Nanobody variants against cobalt-precorrin-2 C(20)-methyltransferase

The target was cobalt-precorrin-2 C(20)-methyltransferase from Bacteroidaceae: MSPIQFVSLGPGEAELITLKGLKALQNADCIFCPETPVRDGHSLSRAADIMLRLDIPANRIRRFSLPMSKQRTDALNAYDQVYAAALSLHHAGKKVAIVAEGDAGFYSSVHYIYEKLQAAGIPVEQIAGIPAFIAAGARGGLHIASQEERLTVIPGITTAEEIERLIQSQNTVVIMKLSQCTDEVHRCIRLHPEYDYRYFENVGTPQEKYISDGQQLETLRFPYFSLLIIRHNGF

The starting nanobody, numbered sequentially along its chain: QLQLVESGGGLVQAGGSMRLSCAASGTYDIILMGWHRQAPGKQRELVAKIVDDITLYDDSVKGRFTISRDNTKNTVYLQMNSLKVEDTAVYYCIALLRGYSNKAYWGQGTQVTVSS

Modelled complex:
């Protein structure tokens, strides 16, 4: 039986899917993709939008709602329903794909389903993709890390002192979900205006925004889909 | 364009004192002024900086060096006391303009040599 495939879609731009990922979607009988409810009867799915732009037939796409609740059990229940549906379709001989934005192995919540299927003895395959910070680097023309520099990705909460320590130890620092550390990032910029700050919103979408001047960030309120790449300005 | 003119380097005995100064040309709004140094065979490192009214020092010079700024002259000073042989380096003035954080301005450098 063919494996259940976890297909990375890349950061938002449809052309940034891998050829292997596209082929997997084209061959799938059923594709599970997340959606976020915004209004009753209306929902947003960047994953679905990407696949529709790639001419994947809408009738193969099965959307599942991720609750807006901060309750972890509500999210896990949604994923358990996807797990059960994917397992049933697989046993019926169907080719099943489950998609993730960016890369399925990089801070991806669908990995919960992957682990359950693997523990159940189901063959699973993960197809790599481009995480948002890599696409951001290309958008800004950045050499994100060079020579012996290290890279630290911070998934939201941090302090100006942590950022300073990392930069001083030859790390490029990537911060995701900047809304979770807005005051600390502002403080870091005030103390270290000489660092190289590259700021991105909504990479890979029509609402994409790029700011390369850290002083413009000192008073900016950061939205949820924001990221920052900080490097020592090598003087 | 902004130019930085450094003065005050030279030879000094260990335990001695020296004052560096760096004057910025023109009437620019400068958010950062400070000093970096580069010893032979080493990377350039921060010594001290003033960002608006906040001073920061490298741990190796805390208590021995004092940075100050005269905004009326657009000049930054580095008072270096209790000098050690390991303070021997070329000292570079740096400035950043408000609104232009992607571009640092550097002085030509001044040699400080501390003999035992």
């Amino acid at each position: 039986m063919s494996p259940i495939q976890f297909v990375s879609l890349g950061p938002g731009e449809a052309e940034l899917i891998t050829l292997k990922g596209l082929k997997a979607l084209q061959n799938a009988d059923c594709i599970f993709c997340p959606e976020t409810p915004v209004r009753d009867g209306h929902s947003l799915s960047r994953a679905a939008d990407i696949m529709l732009r790639l001419d994947i037939p809408a009738n193969r796409i099965r959307r599942f709602s991720l609750p807006m609740s901060k309750q972890r059990t509500d999210a896990l229940n949604a994923y358990d329903q996807v797990y059960a549906a994917a397992l049933s379709l697989h046993h019926a001989g169907k080719k099943v794909a489950i998609v993730a934005e960016g890369d399925a192995g990089f801070y991806s919540s669908v990995h919960y389903i992957y682990e359950k299927l693997q523990a159940a003895g189901i063959p699973v395959e993960q197809i790599a993709g481009i995480p948002a910070f890599i696409a951001a680097g290309a958008r800004g023309g950045l050499h994100i890390a060079s020579q012996e520099e290290r890279l630290t990705v911070i998934p939201g909460i941090t302090t100006a002192e942590e950022i300073e320590r990392l930069i001083q130890s030859q790390n490029t620092v990537v911060i995701m979900k900047l809304s979770q550390c807005t005051d600390e990032v502002h403080r870091c910029i005030r103390l270290h205006p000489e660092y190289d700050y590259r700021y991105f919103e909504n990479v890979g979408t029509p609402q994409e925004k790029y700011i390369s001047d850290g002083q413009q960030l000192e008073t900016l309120r950061f939205p949820y889909f924001s990221l920052l790449i900080i490097r020592h300005n090598g003087f | 364009q902004l130019q930085l003119v450094e003065s005050g380097g030279g030879l000094v005995q260990a335990g001695g004192s020296m004052r560096l100064s760096c004057a910025a040309s023109g009437t620019y709004d400068i958010i950062l002024m400070g000093w970096h140094r580069q010893a032979p065979g080493k990377q350039r490192e921060l010594v001290a900086k003033i960002v608006d009214d906040i001073t920061l020092y490298d741990d190796s010079v805390k208590g021995r060096f004092t940075i100050s700024r005269d905004n009326t002259k657009n000049t930054v000073y580095l008072q270096m006391n209790s000098l050690k042989v390991e303070d021997t380096a070329v000292y570079y003035c740096i400035a950043l303009l408000r609104g232009y954080s992607n571009k640092a301005y550097w002085g030509q450098g001044t040699q400080v040599t501390v003999s035992s």

The structures and outcomes described here were all computed, and none was measured experimentally.

The first variant carried R98A in the binder's CDR3, and predicted binding deteriorated relative to the start. Arg98 had only grazed target Gln215, yet with alanine the nanobody could not be placed reliably. So slight a contact did not explain the loss. The starting sequence remained the working design.

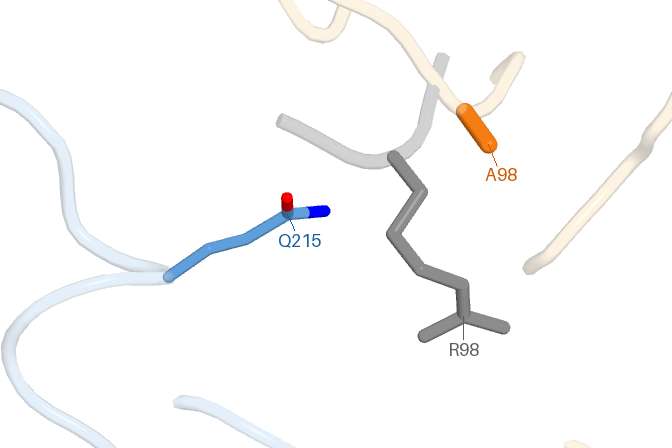
R98A beside target Gln215, with the old side chain in gray, the new one in orange and the target in blue. Each close-up shows one of several predicted models, with close polar atoms joined by dashes; only those that persist from model to model count as bonds in the text.

With R98S in place, the target was predicted to be engaged less well than by the working design. Serine offered a hydroxyl that alanine lacked, but the binding geometry was again uncertain. Arginine's length or positive charge may have mattered beyond its brush with the target.

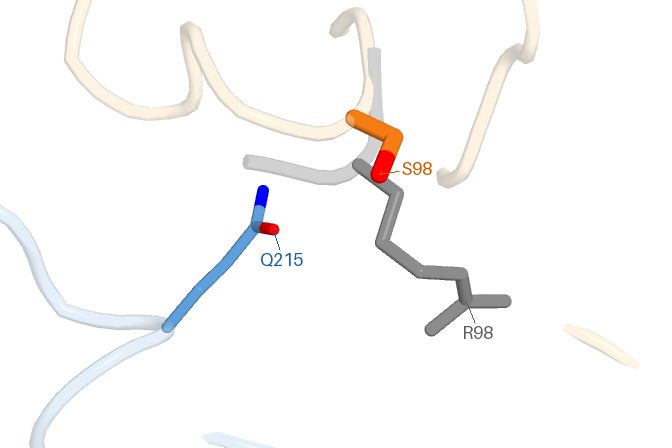
R98S shown with target Gln215.

Given L32I in CDR1, binding was expected to diminish. Binder Leu32 had rested against target Pro193 and Glu194, and the variant yielded no dependable complex. Isoleucine is equally large but branches closer to the backbone, which suggested that shape mattered against this target loop.

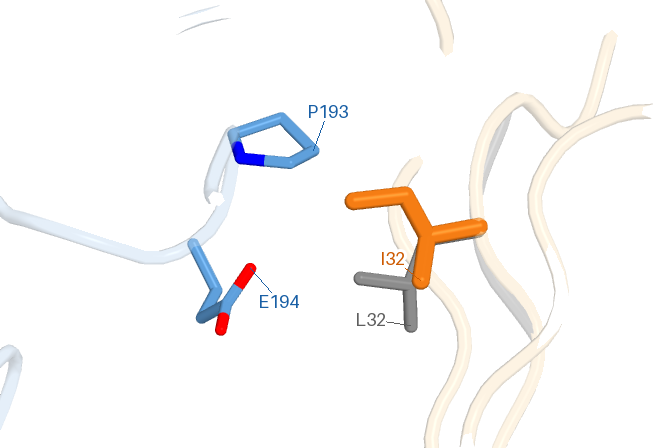
L32I laid onto the earlier design's pose, with target Pro193 and Glu194.

Introduced into CDR2, V51L compromised the predicted affinity. Binder Val51 had sat against the ring of target Pro193, whereas the leucine variant had no well-defined placement. The longer side chain may have crowded a spot that valine already filled.

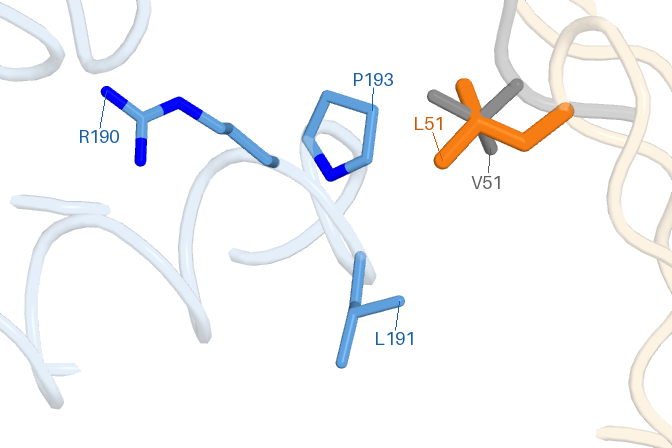
V51L with target Arg190, Leu191 and Pro193.

Modeling suggested that S101E in CDR3 loosened binding. Binder Ser101 had hydrogen-bonded to target Asp213 and the backbone of Gly214 while lying against Gln215. Glutamate's contacts could not be assigned with confidence, but a longer, negatively charged side chain would plausibly be unwelcome next to Asp213.

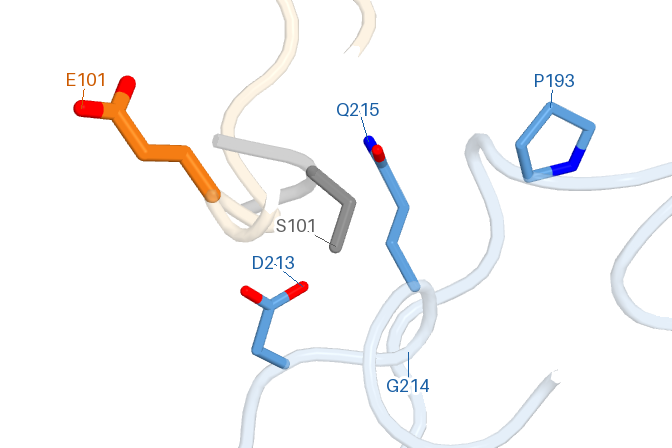
S101E among target Pro193, Asp213, Gly214 and Gln215.

For N102D, also in CDR3, computed binding fell below that of the working design. Binder Asn102 had made a hydrogen bond to the backbone of target Ser212, and no trustworthy arrangement emerged with aspartate. The mutation kept the shape but traded a hydrogen-bond donor for a negative charge near target Asp213, and either change could have been responsible.

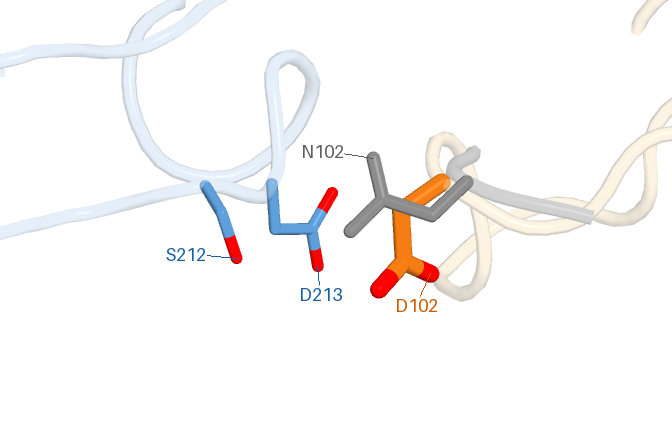
N102D near target Ser212 and Asp213.

With L96Y in CDR3, the nanobody was predicted to hold the target less well. Binder Leu96 had nestled against target Pro193 and Glu194. The tyrosine variant could not be positioned with certainty, perhaps because a rigid aromatic ring needed more room than the site allowed.

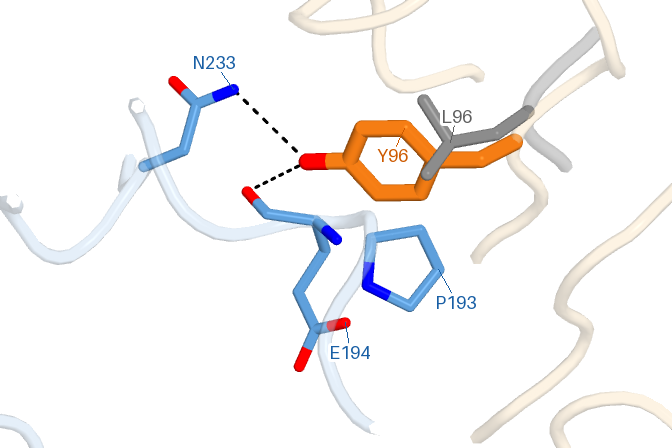
L96Y with target Pro193, Glu194 and Asn233.

G99E in CDR3 was expected to weaken binding. The backbone of binder Gly99 had hydrogen-bonded to target Gln215, and with glutamate the interface became uncertain. Adding an acidic group in the neighborhood of target Asp213 was one possible cause.

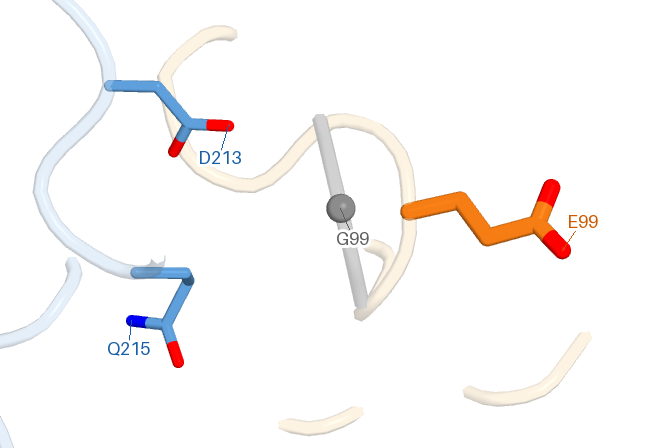
G99E alongside target Asp213 and Gln215.

Placed in the same loop, R98P lowered the computed affinity. Binder Arg98's glancing contact with target Gln215 gave way to an unresolved binding mode. Proline restricts the backbone, but since alanine and serine had also fared poorly, the loss of arginine itself was the simpler inference.

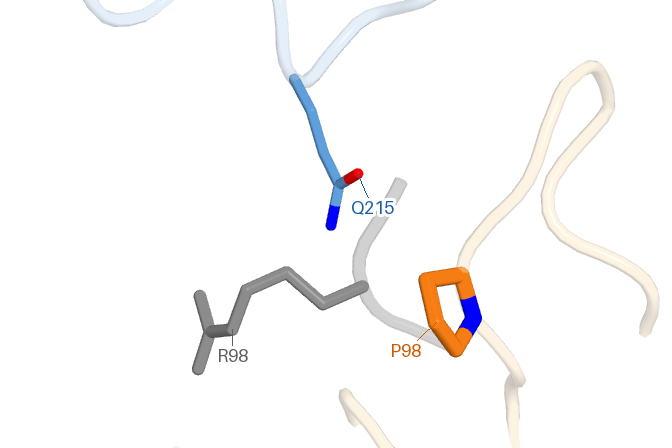
R98P next to target Gln215.

The modeled complex suggested that Y100N in CDR3 tightened binding relative to the starting sequence, and this variant became the working design. Tyrosine and asparagine alike only skimmed target Asp213 and Gln215, and binder Leu96 lost its packing against target Pro193. These contacts did not account for the gain, although a smaller polar residue may have let the loop settle differently.

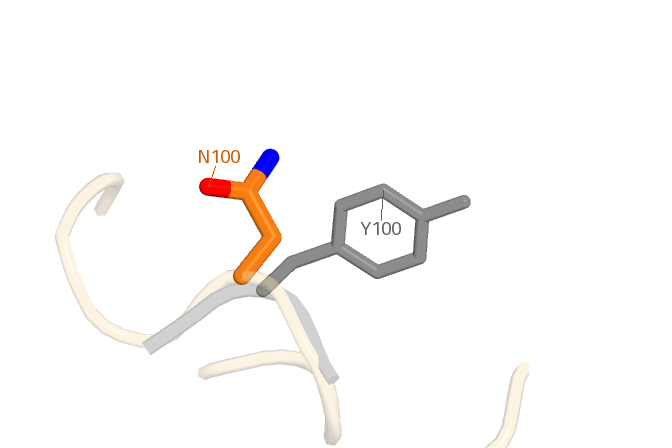
Y100N, with no target residue near enough to be drawn.

The next variant added L96S to the Y100N design, and predicted binding deteriorated sharply. In this background binder Leu96 had lain against target Glu194 and Phe235, while serine left no credible placement. A small polar side chain probably could not replace leucine's nonpolar surface against the phenyl ring.

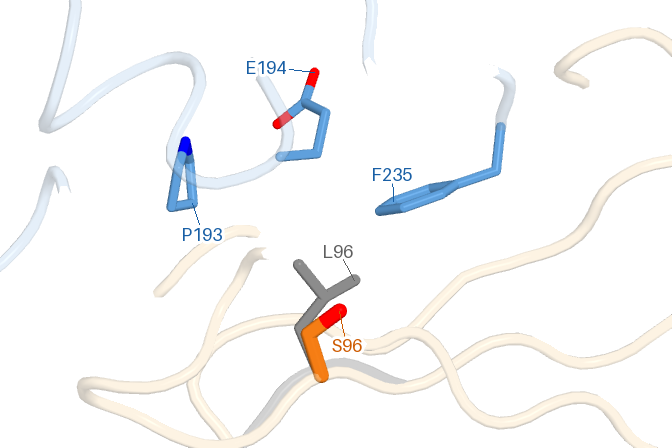
L96S superimposed on the earlier design's pose, with target Pro193, Glu194 and Phe235.

With L97Q in CDR3, modeled engagement was poorer than for the working design. The backbone of binder Leu97 had formed a hydrogen bond with target Gln215, which the new glutamine hardly reached. Because that bond came from the main chain, the mutation may have acted indirectly by shifting the loop.

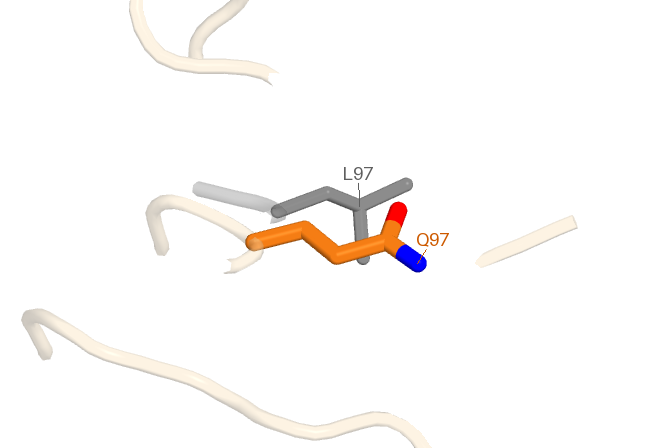
L97Q, with no target residue within drawing distance.

Given I31H in CDR1, binding was expected to be greatly diminished. Binder Ile31 had leaned on target Pro193, and the histidine variant found no convincing orientation. A polar imidazole was probably a poor substitute for an aliphatic side chain against the proline ring.

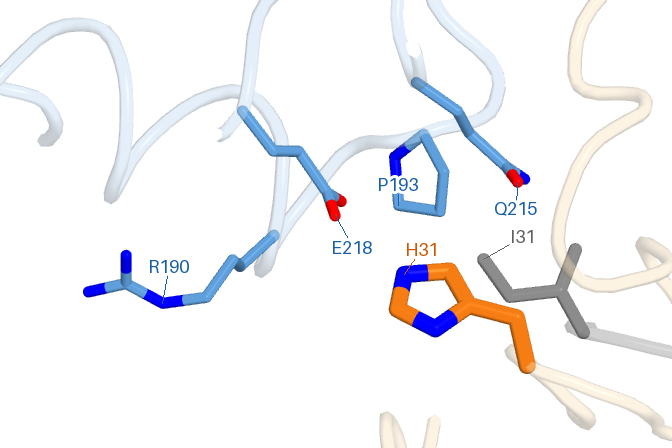
I31H with target Arg190, Pro193, Gln215 and Glu218.

Introduced into CDR3, S101T gave a much improved predicted affinity, making Y100N/S101T the working design. In the Y100N background, binder Ser101 had hydrogen-bonded to the backbone of target Pro193, a different partner from those it had at the start. Threonine kept that bond and added packing against Pro193 and Gln215, while binder Asn102 gained a hydrogen bond to target Asn233. The extra methyl group likely filled a small space and steadied the loop without giving up the hydroxyl, which glutamate had removed.

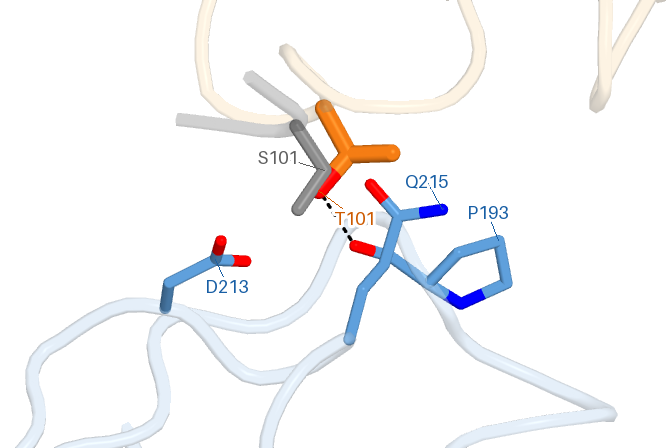
S101T among target Pro193, Asp213 and Gln215.

The modeled complex indicated that L32F in CDR1 loosened binding, so it was not kept. Phenylalanine met target Pro193 and Glu194 just as leucine had, leaving no lost partner to explain the result. Together with L32I, it suggested that leucine's particular shape fitted better than either different branching or more bulk.

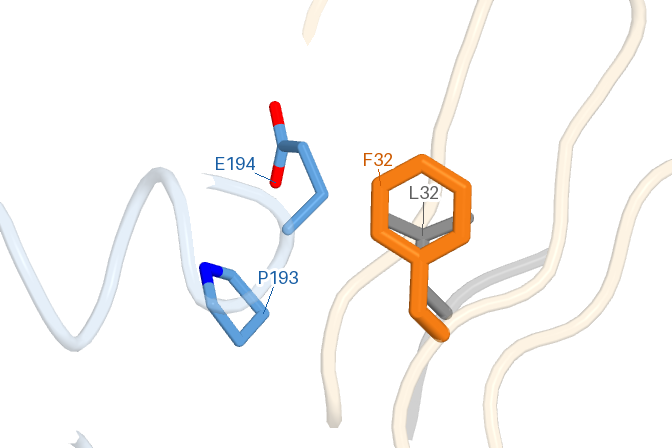
L32F against target Pro193 and Glu194.

For L96N in CDR3, computed binding dropped far below that of the working design. Binder Leu96 had again contacted target Glu194 and Phe235, and the asparagine complex was too uncertain to interpret. Asparagine is close to leucine in size but polar, so this result, with those for serine and tyrosine, pointed to a need for a medium-sized aliphatic residue.

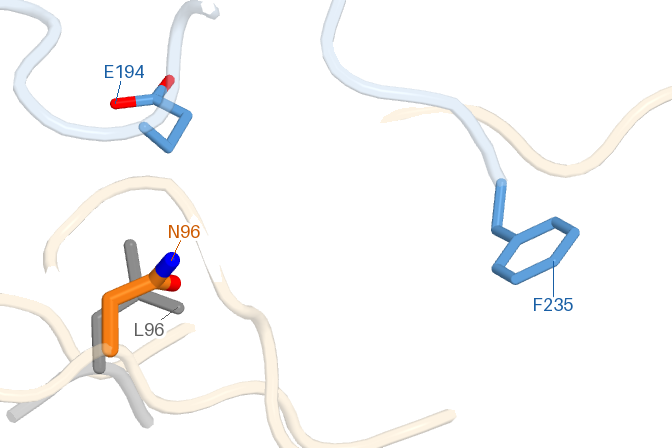
L96N beside target Glu194 and Phe235.

With G99N in CDR3, the target was predicted to be engaged better than by the working design, and the mutation was kept. By this stage binder Gly99 only brushed target Gln215, and asparagine made no persistent target contact, so direct interactions did not explain the gain. Asparagine tolerates some backbone conformations typical of glycine and may have stabilized the turn. Glutamate is charged and less suited to such conformations, though it had been tried in a different background.

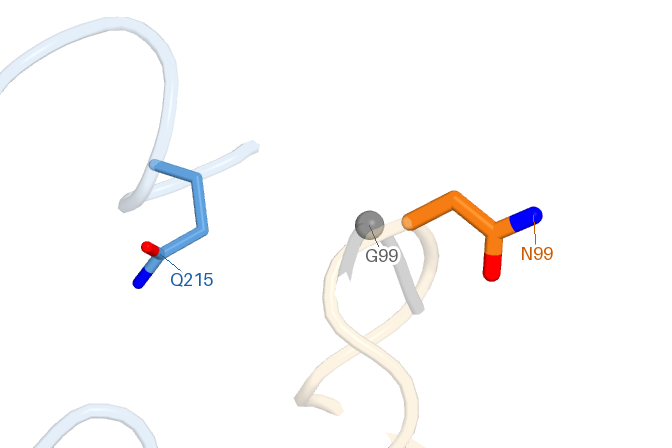
G99N shown with target Gln215.

The best design overall was G99N/Y100N/S101T, with a confidently modeled interface and far better predicted binding than the start: QLQLVESGGGLVQAGGSMRLSCAASGTYDIILMGWHRQAPGKQRELVAKIVDDITLYDDSVKGRFTISRDNTKNTVYLQMNSLKVEDTAVYYCIALLRNNTNKAYWGQGTQVTVSS

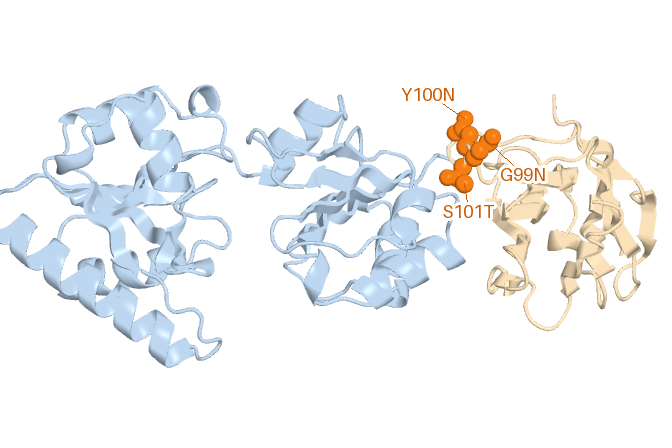
The whole final complex, with the target in pale blue, the binder in pale orange and the side chains that differ from the start as orange spheres.

The predictions favored a binder that surrounded the target's Leu191 to Glu194 stretch with closely fitted aliphatic side chains. Binder Ile31, Leu32 and Val51 gathered around target Pro193, Leu32 also met Glu194, and binder Ile54 covered Leu191. Binder Lys49 supplied a salt bridge to target Glu194 and hydrogen bonds to His192 and the Leu191 backbone. A second patch formed around target Phe235 from binder His36, Ile94, Ala104 and Trp106, with Leu96 spanning Glu194 and Phe235. Of these binder positions, only 31, 32, 51 and 96 were varied, and each did best with its original residue; the case for the others rested on modeled contacts alone.

In CDR3, the predictions favored threonine at 101 for its combined hydrogen bonding and packing, and a neutral amide at 102 facing target Asn233. They also preferred asparagine at 99 and 100 and the retention of Leu97 and Arg98, possibly through effects on loop shape. They argued against acidic residues at 99, 101 and 102, against extra bulk at 32, 51 and 96, and most strongly against polar replacements for binder Ile31 and Leu96.